# A minibinder for a cytochrome c domain-containing protein

The target is a cytochrome c domain-containing protein from Cystobacterineae.

Target sequence: MMNPFTLKRLQAMTLSSFMMLAAAGCGGETAPDEQPVIDDETTTDETWDAEQQATLGSTVLGAYLFTKETFNGNGRTCATCHTLANGGLTPAQAQAIYAKNKKDPLFRPIDSDDGTGASYKQLLTHATVTVDIDLPANVRLADNPTARTVKLRRAIPSTFDSPRFDPAIMWDGREPTLQLQAQHAIAGHAQAKRAPNQTELNALVDFEKALFSSKQTFDYALTGKAPALPTGKTESEKRGKAFFAETGLCGGCHFGALLNETSQFNPMGLPAGFHFGSALVSELNVAQNPVREYIVKNPDGTEAHVMSPDPGQMLVTGVPQMAGLFKMVSLRNLKNSAPYFHDNSAKTIEQITQQYKMLMDVAGIPYTQQDLTDITAYMKLL

Starting binder: MSEELIEVKKELLDDLDDDDFFDFGEFGDKVPDDYKELFKKLYEVFKDNAKEKFIFMMKFFLETK

Nothing here was measured experimentally: all structures and binding effects are computed predictions.

## Helices 2 and 3

Where Leu42Glu + Phe56Tyr + Lys65Leu is made, the binder's predicted affinity falls steeply. The model cannot place this variant reliably, so only the old contacts offer clues. In helix 2, Leu42 rests against target Thr59 and Val60; in helix 3, Phe56 meets target Ser214, Lys215 and Phe218; terminal Lys65 only grazes the target. Burying a charge at position 42 is a plausible cost. The starting design remains the parent.

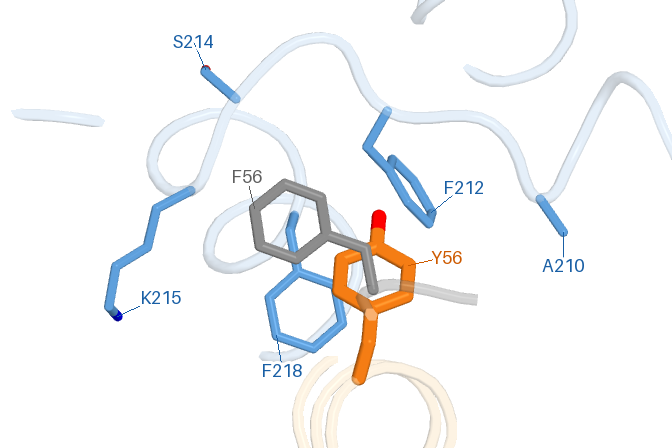
Phe56Tyr near target Phe212, Lys215 and Phe218, with the old side chain gray, the new one orange and target residues blue. Here and below, any dashes link polar atoms that lie close in one sampled model; only those that persist from model to model count as bonds in the text.

Evaluated next, Tyr35Leu + Leu38Lys + Glu63Tyr is predicted to bind more strongly than the parent, and takes its place. Leu35 keeps target Leu56 but gives up tyrosine's contact with target Trp48 and its hydrogen bond to target Gln53. Lys38 retains target Leu56 and Val60, presumably through its long hydrocarbon stem, and adds Gly57. Tyr63 offers target Leu222 a ring, which may suit it better than a carboxylate. The pose also shifts, and binder Lys53 trades hydrogen bonds to the backbone of target Phe212 and Ser213 for simple packing, so no single mutation can be credited.

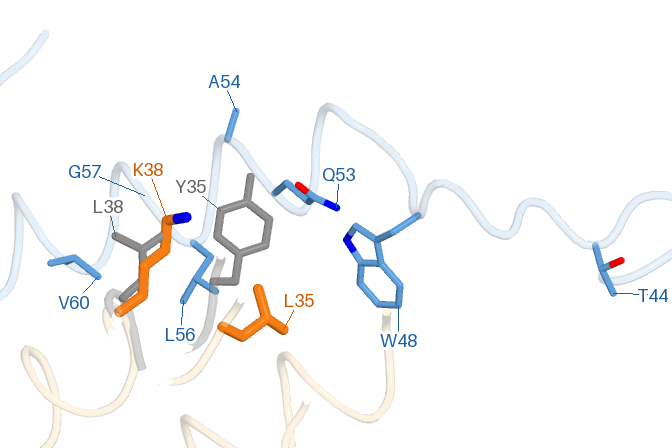
Tyr35Leu and Leu38Lys beside target Trp48, Gln53, Leu56, Gly57 and Val60.

Once Glu3Trp + Ile6Gln + Phe46Met is introduced, the modelled interaction weakens sharply, leaving no dependable pose. In helix 1, Glu3 has no lasting target contact and Ile6 touches target Thr223. Phe46, in helix 2, sits among target Leu84, Phe207 and Leu211. Flexible methionine may fill this hydrophobic patch less well than a rigid ring.

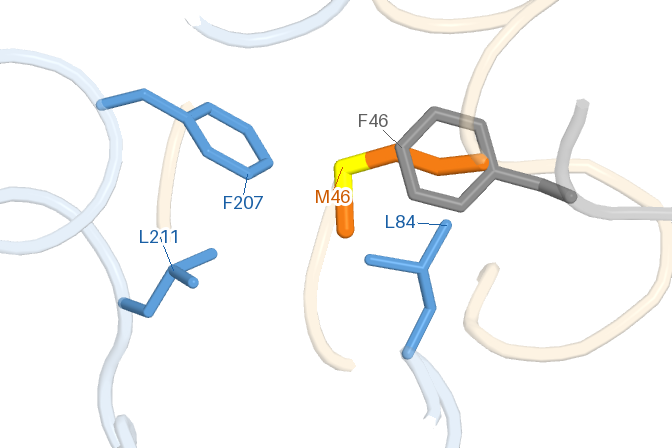
Phe46Met among target Leu84, Phe207 and Leu211.

## The contact face of helix 3

The Met57Trp + Phe61Gln variant's affinity is estimated to be far below the parent's, and its placement is uncertain. Met57 normally fits against target Phe207, Ala210 and Leu211, while Phe61 covers target Thr55, Leu56, Thr59 and Ala210. Tryptophan could be too bulky for the first site, and glutamine too polar for the second.

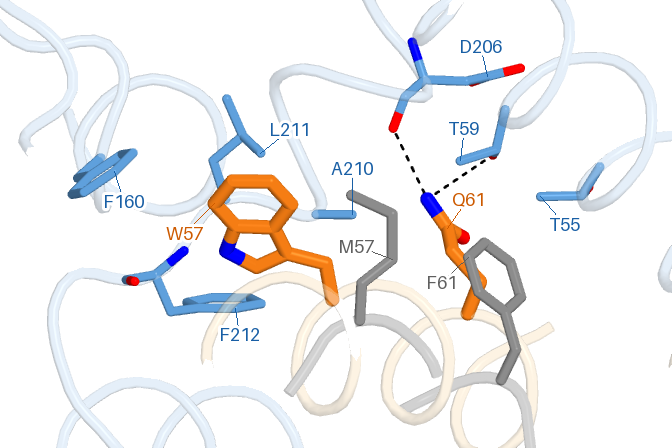
Met57Trp and Phe61Gln near target Thr55, Thr59, Ala210 and Leu211.

By the model's reckoning, Lys53Met + Tyr63Phe is a much weaker binder than the parent, with no clear docking position. Lys53 lies along target Phe160, Phe212 and Ser213, and Tyr63 touches target Leu222. Both replacements keep nonpolar bulk but remove a polar tip. Those tips may matter, although the parent's contacts do not show why.

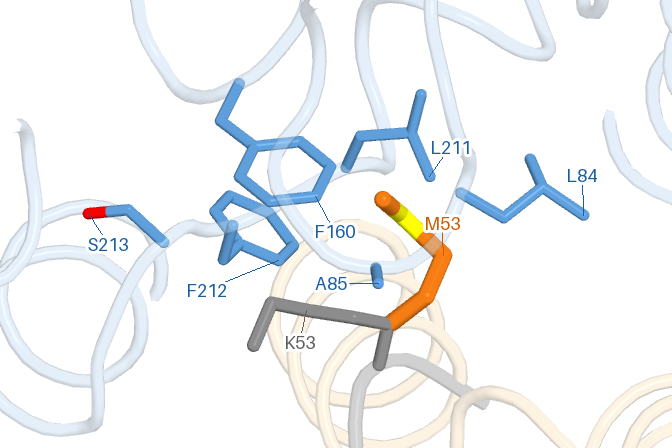
Lys53Met near target Phe160, Phe212 and Ser213.

Incorporating Lys53Asn + Phe60Val + Phe61Met is expected to reduce affinity greatly, and no convincing complex emerges. In the parent, Phe60 nestles among target Arg164, Phe212, Phe218, Ala221 and Leu222, a space valine probably cannot fill. The variant also shortens side chain 53 and removes the ring at 61, so several losses may add up.

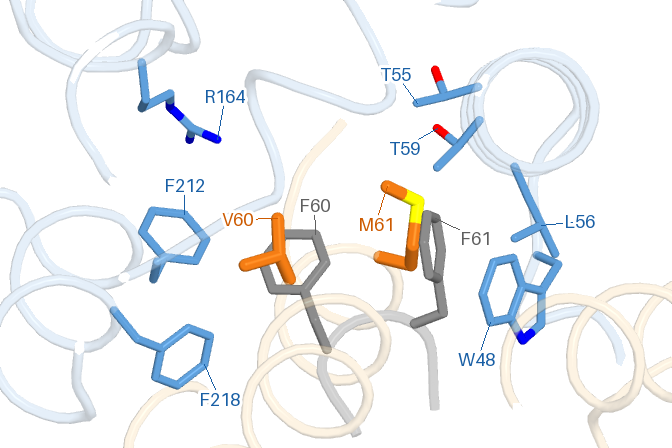
Phe60Val and Phe61Met near target Leu56, Thr59, Arg164, Phe212 and Phe218.

Where Val45Leu + Phe56Val + Lys65Arg is made, predicted affinity drops heavily and the pose is unresolved. Val45 faces target Ala63, where leucine might be crowded, and Lys65 leans on target Trp48. Phe56 spans target Phe212, Ser214, Lys215 and Phe218; valine would offer much less surface there and is also less comfortable in a helix.

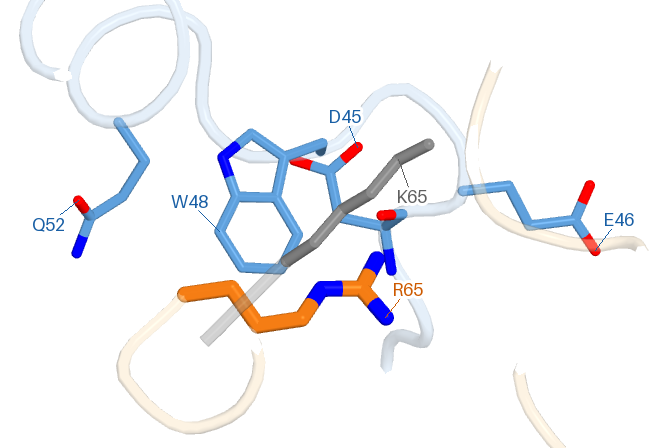
Lys65Arg near target Asp45, Glu46, Trp48 and Gln52.

## The connecting loop and its neighbors

On evaluation, Asn49Asp + Phe56Tyr is predicted to bind more strongly than the parent, and both mutations are carried forward. Asp49, in the loop between helices 2 and 3, only brushes target Ala85, as asparagine did. Tyr56 keeps the old ring's contacts and adds a hydrogen bond to the backbone of target Lys215. Binder Thr64 also regains a backbone hydrogen bond to target Gln52. The new hydroxyl is an attractive explanation, though it is not tested alone. Phe56Tyr also appeared in the first variant, whose loss therefore more likely came from its companions.

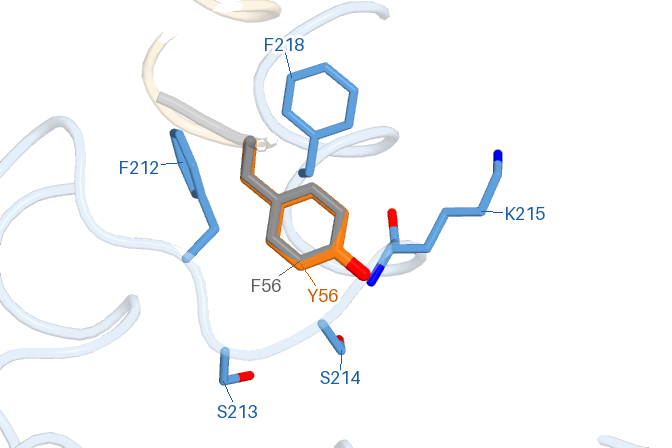
Phe56Tyr alongside target Phe212, Ser214, Lys215 and Phe218.

Once Phe46Asp + Lys53Arg + Tyr56Leu is introduced, the computed interaction weakens drastically, and the binder finds no trustworthy placement. Aspartate would bring a charge to the hydrophobic patch of target Leu84, Phe207 and Leu211. Leu56 in the binder lacks both tyrosine's ring and its hydroxyl. Arg53 keeps a positive charge near target Phe160 and Ser213, but with a broader tip. Any of these could contribute.

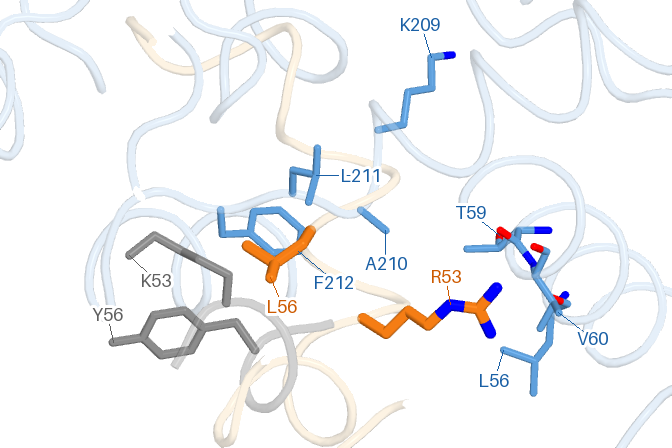
Lys53Arg and Tyr56Leu, with target Lys209, Ala210, Leu211 and Phe212 among the residues drawn.

The Ala50Gly + Lys51Leu + Lys65Asn variant's affinity is estimated to be higher than the parent's, making it the new parent. Gly50 touches target Leu84 more lightly than alanine did, but neighboring Asp49 now hydrogen-bonds to that target residue's backbone. Glycine's flexibility may let the loop settle. Position 51 makes no persistent contact before or after. Asn65 loses lysine's hydrogen bond to the backbone of target Thr47, keeps target Trp48 and adds Gln52. Binder Val31 and Leu35 also pick up target Trp48 and Gln53, respectively, so the gain may be spread across the interface.

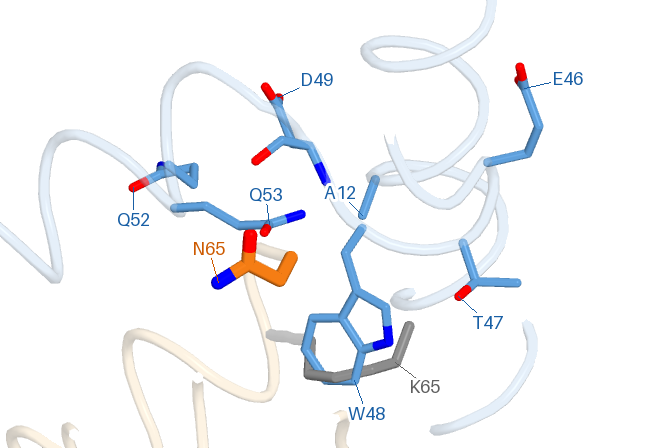
Lys65Asn beside target Thr47, Trp48 and Gln52.

## The periphery and the Trp48 side of the target

By the model's reckoning, Ile6Lys + Phe21Asp + Ile55Phe is about as good a binder as the parent, which is retained. None of these positions, in helix 1, the following loop and helix 3, contacts the target consistently before or after, which may explain the tolerance. The pose shifts and binder Val31 leaves target Trp48 without evident cost.

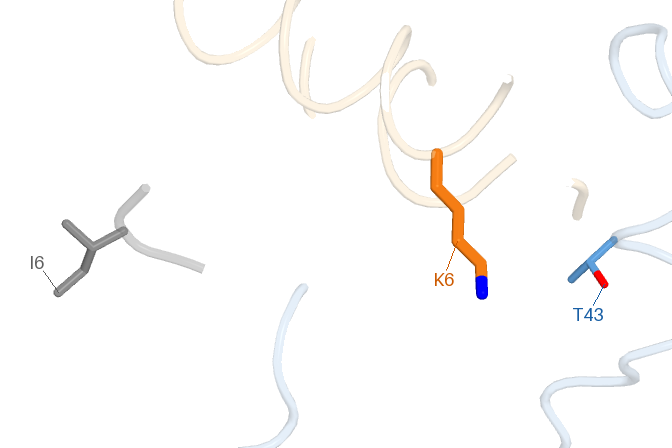
Ile6Lys near target Thr43.

Incorporating Asp15Met + Phe21Asp is expected to reduce affinity greatly. Neither position holds a steady contact with either side chain, yet the pose moves: binder Val31, Leu35 and Val45 lose target Trp48, Gln53 and Ala63, respectively, while binder Tyr63 gains target Phe218. Phe21Asp was tolerated in the previous combination, so suspicion falls on Asp15Met in helix 1, or on the pairing. The effect is presumably indirect, and the contacts do not reveal its cause.

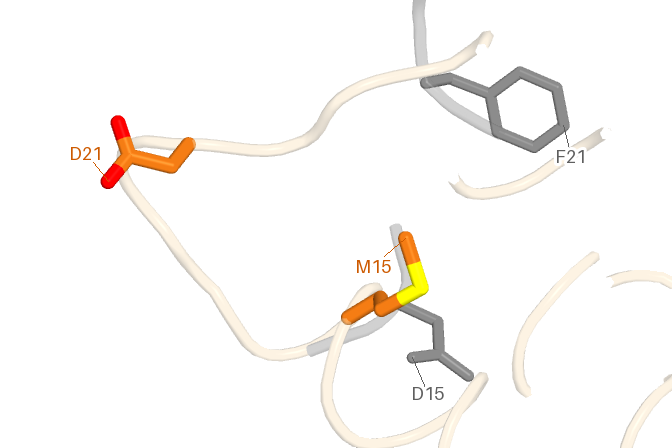
Asp15Met and Phe21Asp, with no target residue close enough to draw.

Where Leu35Met + Phe61Glu is made, predicted affinity plunges and the model cannot settle on a pose. Methionine is a fairly mild replacement for Leu35, which now lies against target Trp48 and Gln53. Glutamate, however, would bury a charge against target Thr55, Leu56, Thr59 and Ala210. Every variant lacking Phe61 fares badly, suggesting that its ring matters, though it is never changed alone.

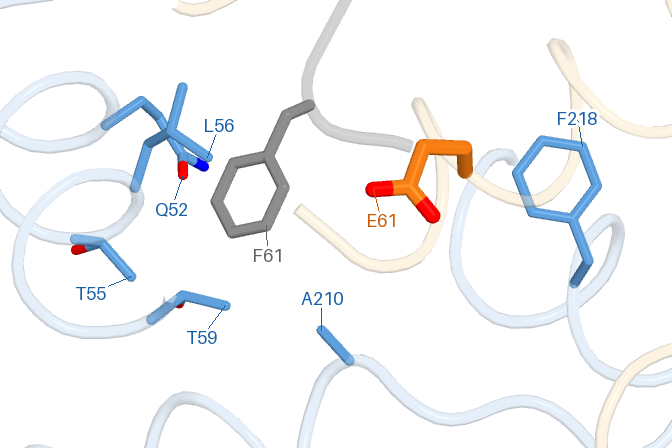
Phe61Glu near target Thr55, Leu56, Thr59 and Ala210.

When evaluated, Ile6Lys + Val8Ile + Val31Ser is predicted to bind more weakly than the parent. Positions 6 and 8 remain without steady contacts, while Ser31, in the loop before helix 2, gives up valine's contact with target Trp48. As the pose shifts, binder Pro32, Leu35 and Met57 lose target Trp48, Gln53 and Thr59, respectively, although binder Lys30 and Tyr63 gain contacts. Thinner hydrophobic cover over the tryptophan may be responsible, but the Val31 contact was lost earlier without harm.

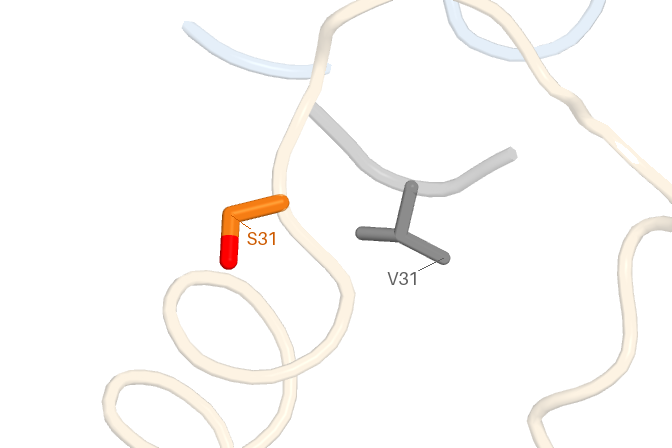
Val31Ser, with no target residue close enough to draw.

## What the target asks of a binder

The best design carries Tyr35Leu + Leu38Lys + Asn49Asp + Ala50Gly + Lys51Leu + Phe56Tyr + Glu63Tyr + Lys65Asn. It is predicted to bind far better than the starting design, with a confidently modelled interface.

Final binder: MSEELIEVKKELLDDLDDDDFFDFGEFGDKVPDDLKEKFKKLYEVFKDDGLEKFIYMMKFFLYTN

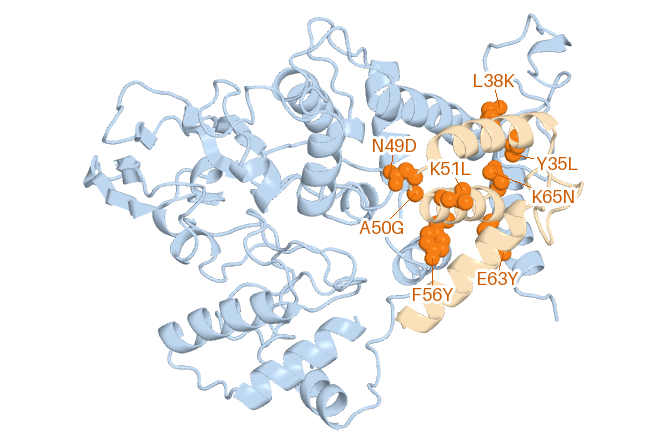
The final complex, with the target pale blue, the binder pale orange and side chains that differ from the start as orange spheres.

Because mutations always came in groups, individual preferences are inferences. The predictions favor a hydrophobic center: binder Leu42 against target Thr59 and Val60, Phe46 and Met57 against target Phe207 and Leu211, Phe60 against target Phe212 and Phe218, and Phe61 against target Thr55, Leu56 and Thr59.

Around it, they favor side chains that combine packing with polarity: Lys38 over target Val60, Lys53 along target Phe160, Tyr56 reaching the backbone of target Lys215, and Tyr63 beside target Leu222. An Asp49–Gly50 loop suits the backbone at target Leu84 and Ala85, while binder Val31, Pro32, Leu35 and Asn65 surround target Trp48.

The predictions argue against acidic residues at binder positions 42, 46 and 61, smaller side chains at 56 and 60, extra bulk at 57, and replacing Lys53. They also counsel care away from the interface, where mutations can still displace the modelled binder.